# A minibinder against a Thermococci phosphoesterase

A phenylalanine on a surface loop, directly after a proline, is the most distinctive residue of this site on a phosphoesterase from Thermococci. The surrounding loops add histidines, other hydrophobic side chains and charges of both signs.

Target sequence: MKIIAITDIHGRANKVKEILEHLKGEEFDLILIAGDITHFGGKEAAYNILKEFISFEKPFYAVMGNCDGRDTLELLEELNVNLHGKRIEFNGVGITGIGGSNITPFSTIWELSENEIWEILVENYQDGDIVLSHAPPRNTKVDKTFVGTHAGSKSLRKFIEEKHPPLVICGHIHEAMGIDEIGRTLIVNPGPLSRGHYAIIDFDENEKRVKDITLERF

Starting minibinder, 90 residues: QSPFSEREELQNEVKEVIRAVLRKNGVDSDASVNELFDLIKEFFQTSDEGKVEKGEYYSLVRRDGGVYVEQLKDGSVLVFRPDGEFKYVQ

Predicted complex (target, then binder):
């Protein structure tokens, strides 16, 4: 199946309209949104973003990011598109979701302890699932800040090392867009949609592995 | 074991980056580091509903140069002096 992966929208509704116009008429099966739909926005701000995806009429699922309001998670639940703390099956492929982030310097809205991150992952994950996580795994190309520090989750890294998911889709660290590996696990940070970045992922439903990942910008 | 909480340690890391930038501009003041940290935090935590569509510039002008703060529409924060830039993103 072909997945469009996006992250870090930060309330930029015009960028959402632009990517959806760009994707109009393209063949793909699913949109996955790795969080930060708003930037400290309330329910109205979240709806202004999500209504564009609803009107586009392709299946989509999301986790909230650490910068999303409490009302954003409520709205994702009301729309039946939330993956935070959940697992779904799409075309025979499981997708396990975790929103929020590990601790940040700025006291954002959805910050989880490493133990909470671990418990959510192990409670929901089944072998072969795609993991949709706002926070990246620690010590990768996708968690490295501009100043050379690593901001990702230790528990997510440990989880990948123990459970070997075929694919992790993440965001959070905008300057760390790219693709990395931990063992056979591929990890993608598409880069922020607010700057026109997204990823196209070709995933083998039968072998439960990534065939291709392309980083795009419009 | 550090006497600081995990969050305080992360904040100190950001402040040390700010301090390095300020020192390159001839400013060596804890007050200036803390002021710029608080400005970056305020811009970071301002909701999109309360923001102007373009970034705003803040200048910490010292005798030896300026430090400017701009928050981009993607939520990233730029801290730079006139002859270069330094970017912070969560």
């Amino acid at each position: 199946m072909k997945i469009i992966a996006i992250t870090d929208i930060h309330g930029r509704a015009n960028k959402v309209k632009e990517i959806l116009e760009h994707l109009k008429g393209e063949e793909f099966d699913l949109i996955l949104i790795a969080g930060d739909i708003t930037h400290f926005g309330g329910k109205e701000a979240a709806y202004n973003i999500l209504k564009e995806f609803i009107s586009f009429e392709k299946p989509f699922y999301a986790v909230m990011g650490n910068c999303d309001g409490r009302d954003t998670l409520e709205l994702l639940e009301e729309l039946n598109v939330n993956l935070h703390g959940k697992r779904i099956e799409f075309n025979g492929v499981g997708i396990t979701g975790i929103g929020g982030s590990n601790i940040t310097p700025f006291s954002t809205i959805w910050e989880l302890s490493e133990n909470e991150i671990w418990e959510i992952l192990v409670e929901n994950y089944q072998d072969g699932d795609i993991v949709l996580s706002h926070a990246p795994p620690r010590n990768t190309k996708v968690d490295k800040t501009f100043v050379g520090t690593h901001a990702g989750s230790k528990s997510l890294r440990k989880f990948i090392e123990e459970k070997h998911p075929p694919l992790v889709i993440c965001g959070h660290i905008h300057e760390a867009m790219g693709i990395d590996e931990i063992g056979r696990t591929l990890i993608v940070n598409p880069g922020p949609l607010s700057r026109g970045h997204y990823a196209i992922i070709d995933f083998d439903e039968n072998e439960k592995r990534v065939k291709d990942i392309t980083l795009e910008r419009f | 074991q550090s006497p600081f909480s995990e969050r305080e340690e992360l904040q100190n890391e950001v402040k040390e980056v700010i301090r390095a930038v300020l020192r390159k501009n001839g400013v060596d003041s804890d007050a200036s580091v803390n002021e710029l940290f608080d400005l970056i935090k305020e811009f970071f935590q301002t909701s999109d509903e309360g923001k102007v569509e373009k970034g705003e510039y803040y200048s910490l002008v010292r005798r030896d140069g300026g430090v400017y703060v701009e928050q981009l529409k993607d939520g990233s924060v730029l801290v730079f002096r006139p002859d270069g830039e330094f970017k912070y993103v969560q």

All structures were generated by models, and every effect on binding was predicted from them rather than measured. Each design made substitutions in the binder and was compared with the running best, initially the starting sequence.

## Gln45→Leu and Gln71→Ser

Gln45→Leu with Gln71→Ser was expected to leave the complex about as strong as before. In helix 2, Leu45 still touched target Phe40 but lost the glutamine's hydrogen bond to the backbone of target Phe106. Loop position 71 had no steady contact either way. Binder Pro82 gained contact with target His10 and His174, perhaps compensating.

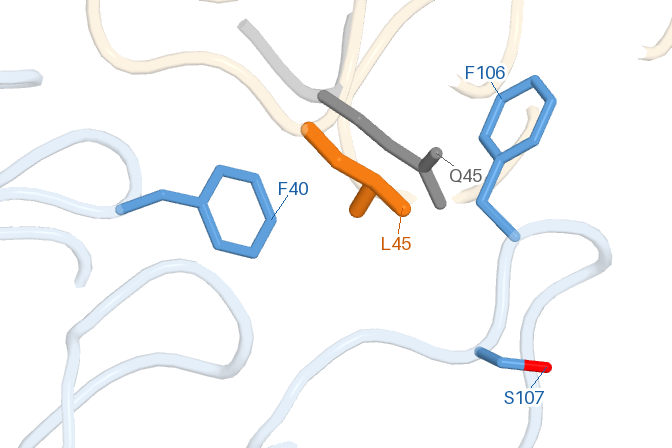
Gln45→Leu, with the old side chain in gray, the new in orange, and target Phe40, Phe106 and Ser107 in blue. Here and below, any dashes link polar atoms that lie close in one sampled model; the discussion ignores those that don't recur across predictions.

## Leu10→Tyr

The sequence containing Leu10→Tyr was predicted to bind far more loosely. Leu10, in helix 1, had rested against target Ile103, Thr104 and Pro105. The variant could not be placed reliably, suggesting that this stretch of loop left too little room for tyrosine.

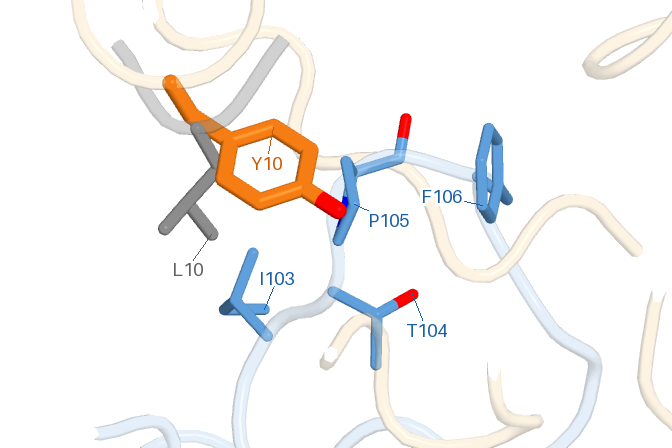
Leu10→Tyr laid onto the earlier pose, beside target Ile103, Thr104, Pro105 and Phe106.

## Lys73→Trp

Here Lys73→Trp was examined, and predicted binding was essentially unaffected. Neither side chain at this loop position steadily reached the target, so the added aromatic surface had no partner there.

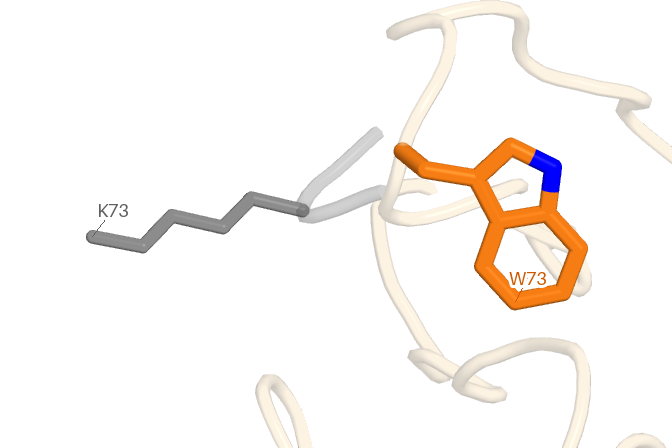
Lys73→Trp, with the old binder laid onto the new pose.

## Leu72→Tyr

Leu72→Tyr was expected to make little difference to the complex. This loop residue also stayed off the target. The pose shifted, letting binder Glu56 form a salt bridge with target Arg195 and binder Tyr58 hydrogen-bond to target Arg12, without net benefit.

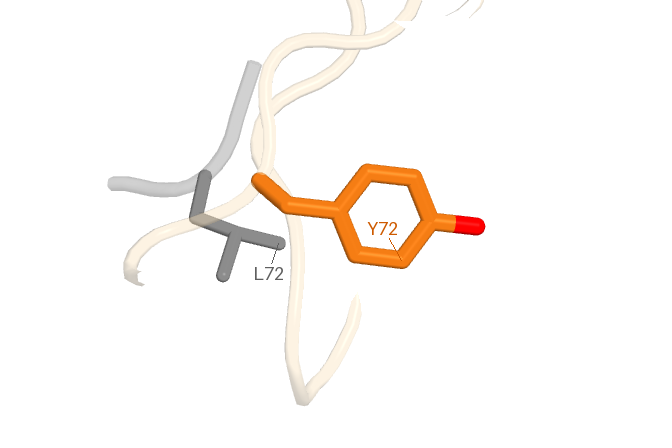
Leu72→Tyr, with no target residue near enough to draw.

## Lys87→Tyr

The design containing Lys87→Tyr was modelled as binding about as tightly as the running best. In strand 5, tyrosine lay against target Phe146 as lysine had. In the shifted pose, binder Arg62 gained a hydrogen bond to target His39, while binder Phe44 lost touch with target Cys67.

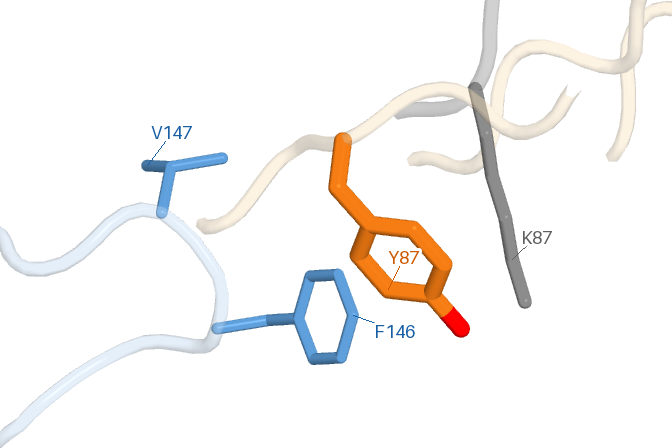
Lys87→Tyr near target Phe146 and Val147, with the old binder laid onto the new pose.

## Gly50→Asn and Val89→Glu

Gly50→Asn and Val89→Glu were examined together, and computed binding stayed about level. Neither position, in strands 1 and 5 respectively, held a steady target contact before or after. The pose moved, again trading the Phe44 contact with target Cys67 for an Arg62 bond to target His39.

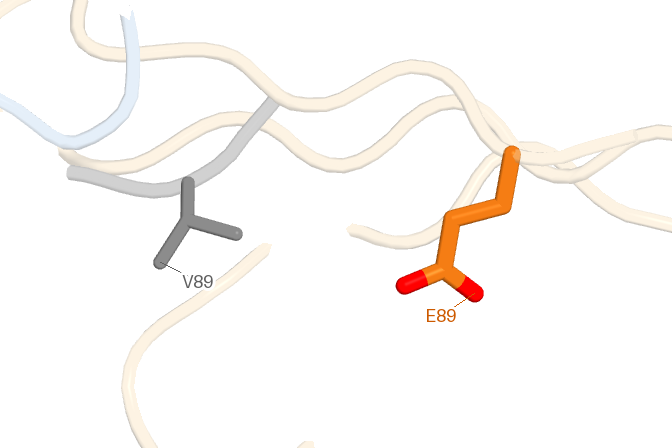
Val89→Glu, with the old binder laid onto the new pose.

## Ile40→Pro and Phe44→Tyr

Ile40→Pro with Phe44→Tyr was expected to weaken the complex. Both helix 2 residues had touched target Phe106, and Phe44 also reached target His39, Phe40, Cys67 and Thr108. No dependable pose emerged. Proline lacks the amide hydrogen a helix needs and was a plausible cause, although the tyrosine's effect could not be separated.

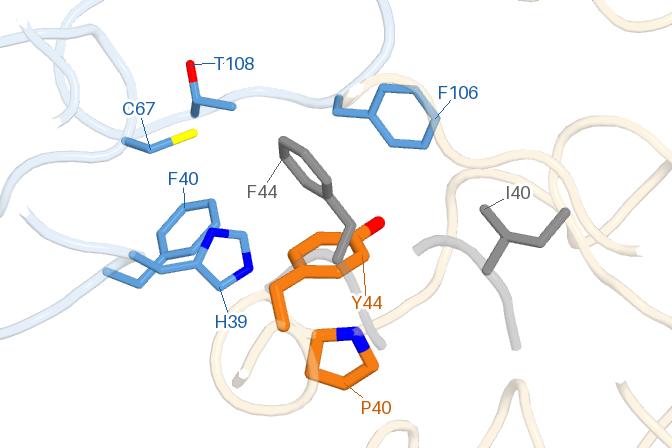
Ile40→Pro and Phe44→Tyr with target His39, Phe40, Cys67, Phe106 and Thr108.

## Lys87→Met

The sequence containing Lys87→Met had roughly unchanged predicted affinity. As the pose shifted, methionine met target Val147 instead of Phe146. Together with the tyrosine result, this suggested that position 87 did not need its charge in the starting design.

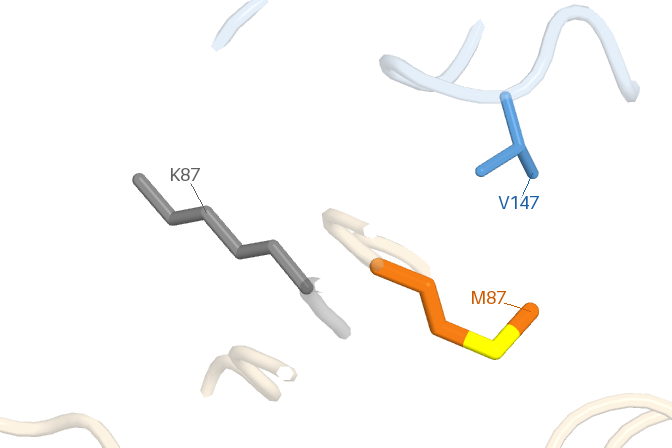
Lys87→Met near target Val147, with the old binder laid onto the new pose.

## Phe86→Met

Here Phe86→Met was examined, with little effect on predicted binding. Despite a shift in pose, this strand 5 position stayed against target Val147. A long, flexible hydrophobic side chain could apparently stand in for the ring. The starting sequence remained the running best.

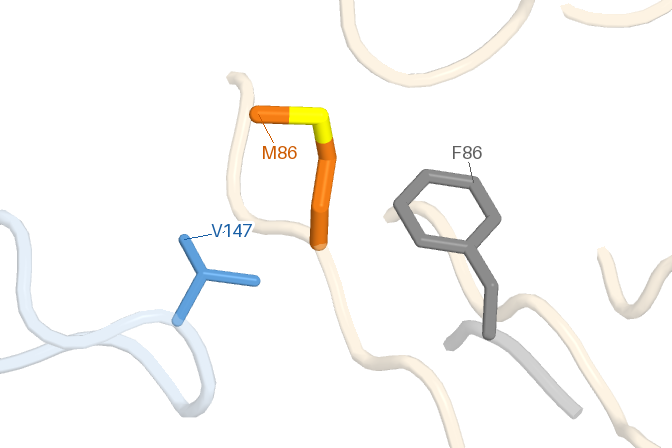
Phe86→Met near target Val147, with the old binder laid onto the new pose.

## Val89→Glu

Val89→Glu alone was expected to strengthen the complex, and it was carried forward. The contacts did not explain why: neither residue steadily touched the target, and the shifted pose brought binder Arg81 near the like-charged target Arg195. The earlier neutral pairing suggested that Gly50→Asn had offset the benefit.

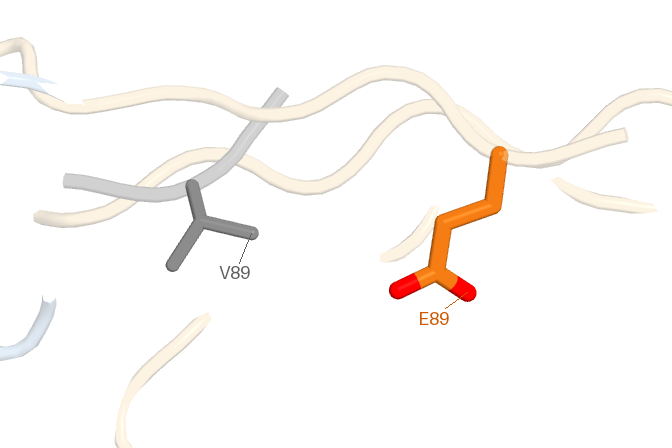
Val89→Glu alone, with the old binder laid onto the new pose.

## Arg7→Met and Asp64→Glu

The design containing Arg7→Met and Asp64→Glu was predicted to bind more loosely, and its placement was uncertain. Arg7, in helix 1, had formed a salt bridge with target Glu111 and hydrogen bonds to target Ser107 and the Thr104 backbone. Loop residue Asp64 had paired with target Arg12 and Arg195. Glutamate kept that negative charge, whereas methionine could not reproduce arginine's polar interactions, making position 7 the likelier, though unisolated, cause.

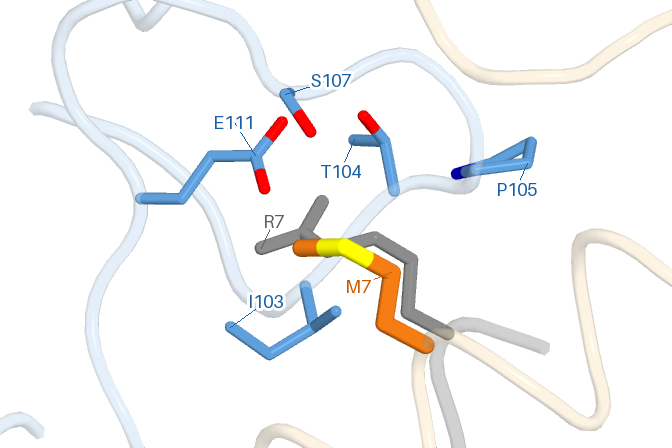
Arg7→Met with target Ile103, Thr104, Pro105, Ser107 and Glu111.

## Phe37→Val and Phe86→Val

When Phe37→Val and Phe86→Val were examined together, predicted binding was diminished. In helix 2, Val37 lost the ring's contact with target Phe106, while Val86 only grazed target Phe146 and Val147. Valine was probably too short at one or both positions.

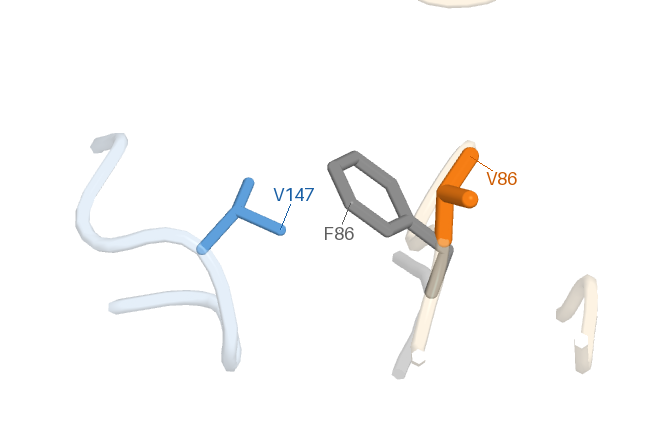
Phe86→Val beside target Val147.

## Asp83→Ser

Asp83→Ser was expected to strengthen the complex and joined Val89→Glu in the running best. This loop aspartate had touched target His172 and Ile173, and serine retained only His172. Binder Glu85 also no longer sat close to target Glu175, so relief of repulsion between carboxylates may have contributed.

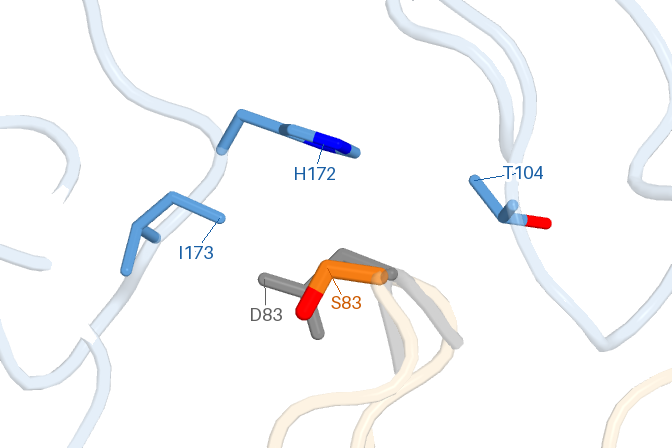
Asp83→Ser with target Thr104, His172 and Ile173.

## Glu9→Leu and Arg81→Phe

The sequence containing Glu9→Leu and Arg81→Phe was modelled as binding more loosely. Position 9, in helix 1, had no steady target contact in either form. In strand 4, Arg81 had leaned on target His174 while lying near target Arg195. Phenylalanine removed the like-charge pairing but only brushed target Phe106, His174 and Arg195. The poorer contact may have mattered, though an effect of Leu9 could not be excluded.

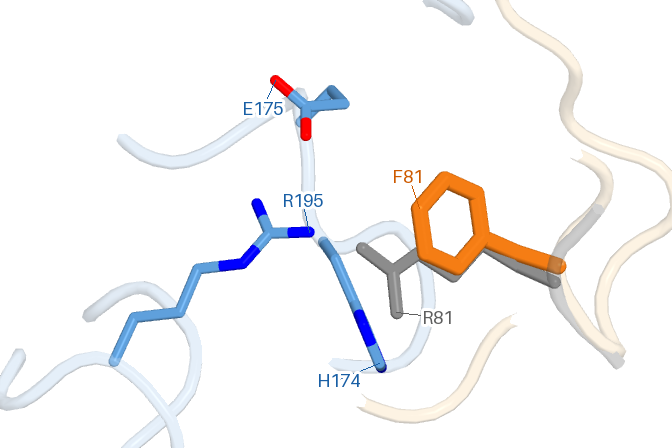
Arg81→Phe with target His174, Glu175 and Arg195.

## Phe44→Met and Arg81→Asp

Here Phe44→Met and Arg81→Asp were examined. Predicted binding was enhanced, and both were kept. Met44 preserved the contact with target Phe106 and the hydrogen bond from its own backbone to target His39. Asp81 stayed against target His174, added a hydrogen bond to its backbone, and removed the positive charge near target Arg195. Elsewhere, binder Gln45 gained hydrogen bonds to the target backbone at Phe106 and Ser107, and binder Glu85 moved its bond from the backbone of target His174 to that of Phe146.

Because the Phe81 design had also removed the arginine, a short acidic side chain seemed to offer more than charge removal alone. Neither substitution, however, could be credited separately.

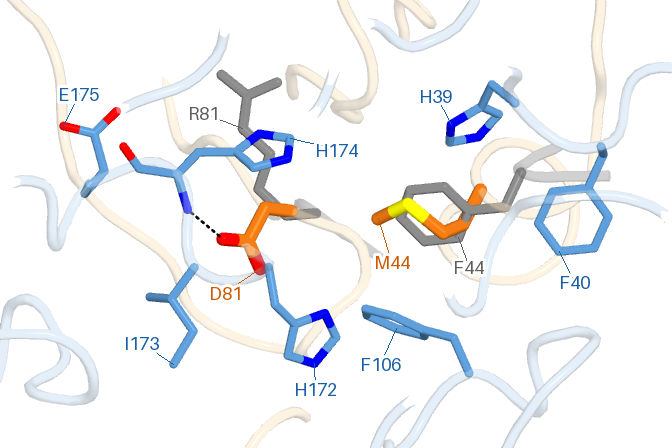
Phe44→Met and Arg81→Asp with target residues including His39, Phe106 and His174.

## Arg7→Asp

Arg7→Asp was expected to weaken the complex greatly, and the variant had no trustworthy pose. Arginine had lain along target Ile103 and Ser107, bonded to the Thr104 backbone and paired with Glu111. Aspartate probably lacked the reach and would have offered Glu111 a like charge. This single substitution supported the earlier suspicion about Arg7→Met.

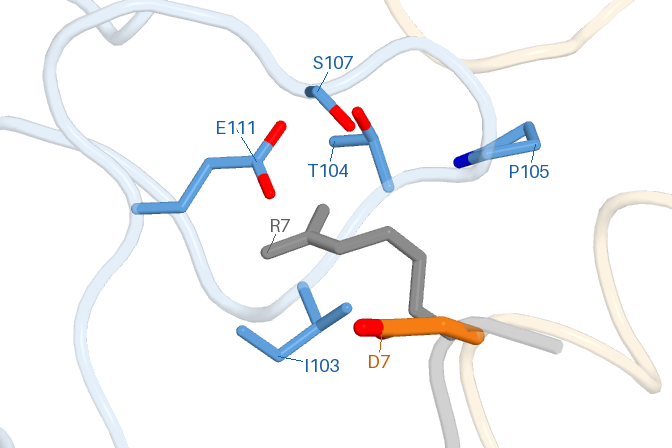
Arg7→Asp with target Ile103, Thr104, Pro105, Ser107 and Glu111.

## Thr46→Gly

The design containing Thr46→Gly was predicted to bind far more loosely. Thr46, in the loop after helix 2, had only skimmed target His39 and Phe40, and glycine still skimmed His39, so local contacts explained little. Elsewhere, binder Asp81 lost its hold on target His174 and approached the like-charged Glu175, while binder Glu85 lost its bond to the target Phe146 backbone. Glycine's flexibility may have unsettled the positioning of the strands.

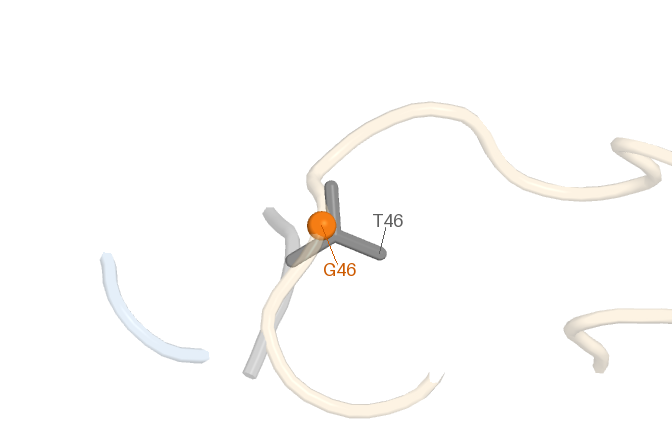
Thr46→Gly, with no target residue near enough to draw.

## Phe44→Met, Arg81→Asp, Asp83→Ser and Val89→Glu together

The overall best design carried these four substitutions. Its predicted binding was far better than that of the start, and its interface was modelled with confidence.

Final sequence: QSPFSEREELQNEVKEVIRAVLRKNGVDSDASVNELFDLIKEFMQTSDEGKVEKGEYYSLVRRDGGVYVEQLKDGSVLVFDPSGEFKYEQ

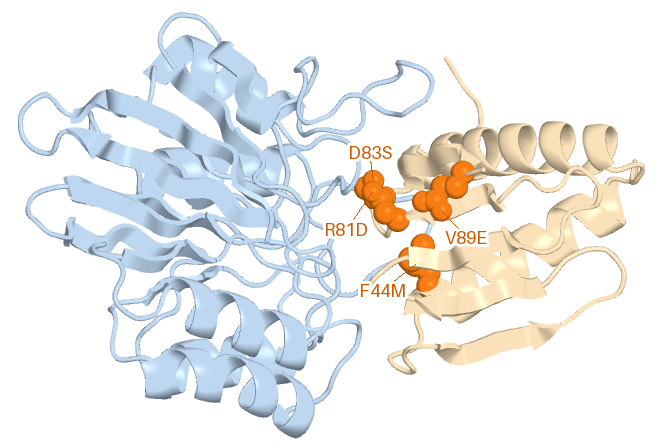
The whole final complex, with the target in pale blue, the binder in pale orange and the substituted side chains as orange spheres.

## What this target wants from a binder

The predictions favored a binder that held the target loop around Phe106 with both helices. Helix 1 called for a long, positive side chain at position 7, reaching target Glu111, and leucine rather than a large ring at position 10. Helix 2 met target Phe106 with hydrophobic Phe37, Ile40 and Met44, joined by Phe80 from strand 4.

Near target His172 and His174, the favored designs carried short polar side chains, Asp81 and Ser83. Target Val147 accepted phenylalanine or methionine at binder position 86, and Glu89 helped for reasons the contacts left open. Binder positions 72, 73 and 87 tolerated the substitutions tried in the starting design.

The predictions argued most clearly against aspartate at 7, tyrosine at 10 and glycine at 46, despite that threonine's faint contacts. On the less certain evidence of paired substitutions, they also disfavored proline within helix 2, methionine at 7, phenylalanine at 81, and shrinking both Phe37 and Phe86 to valine.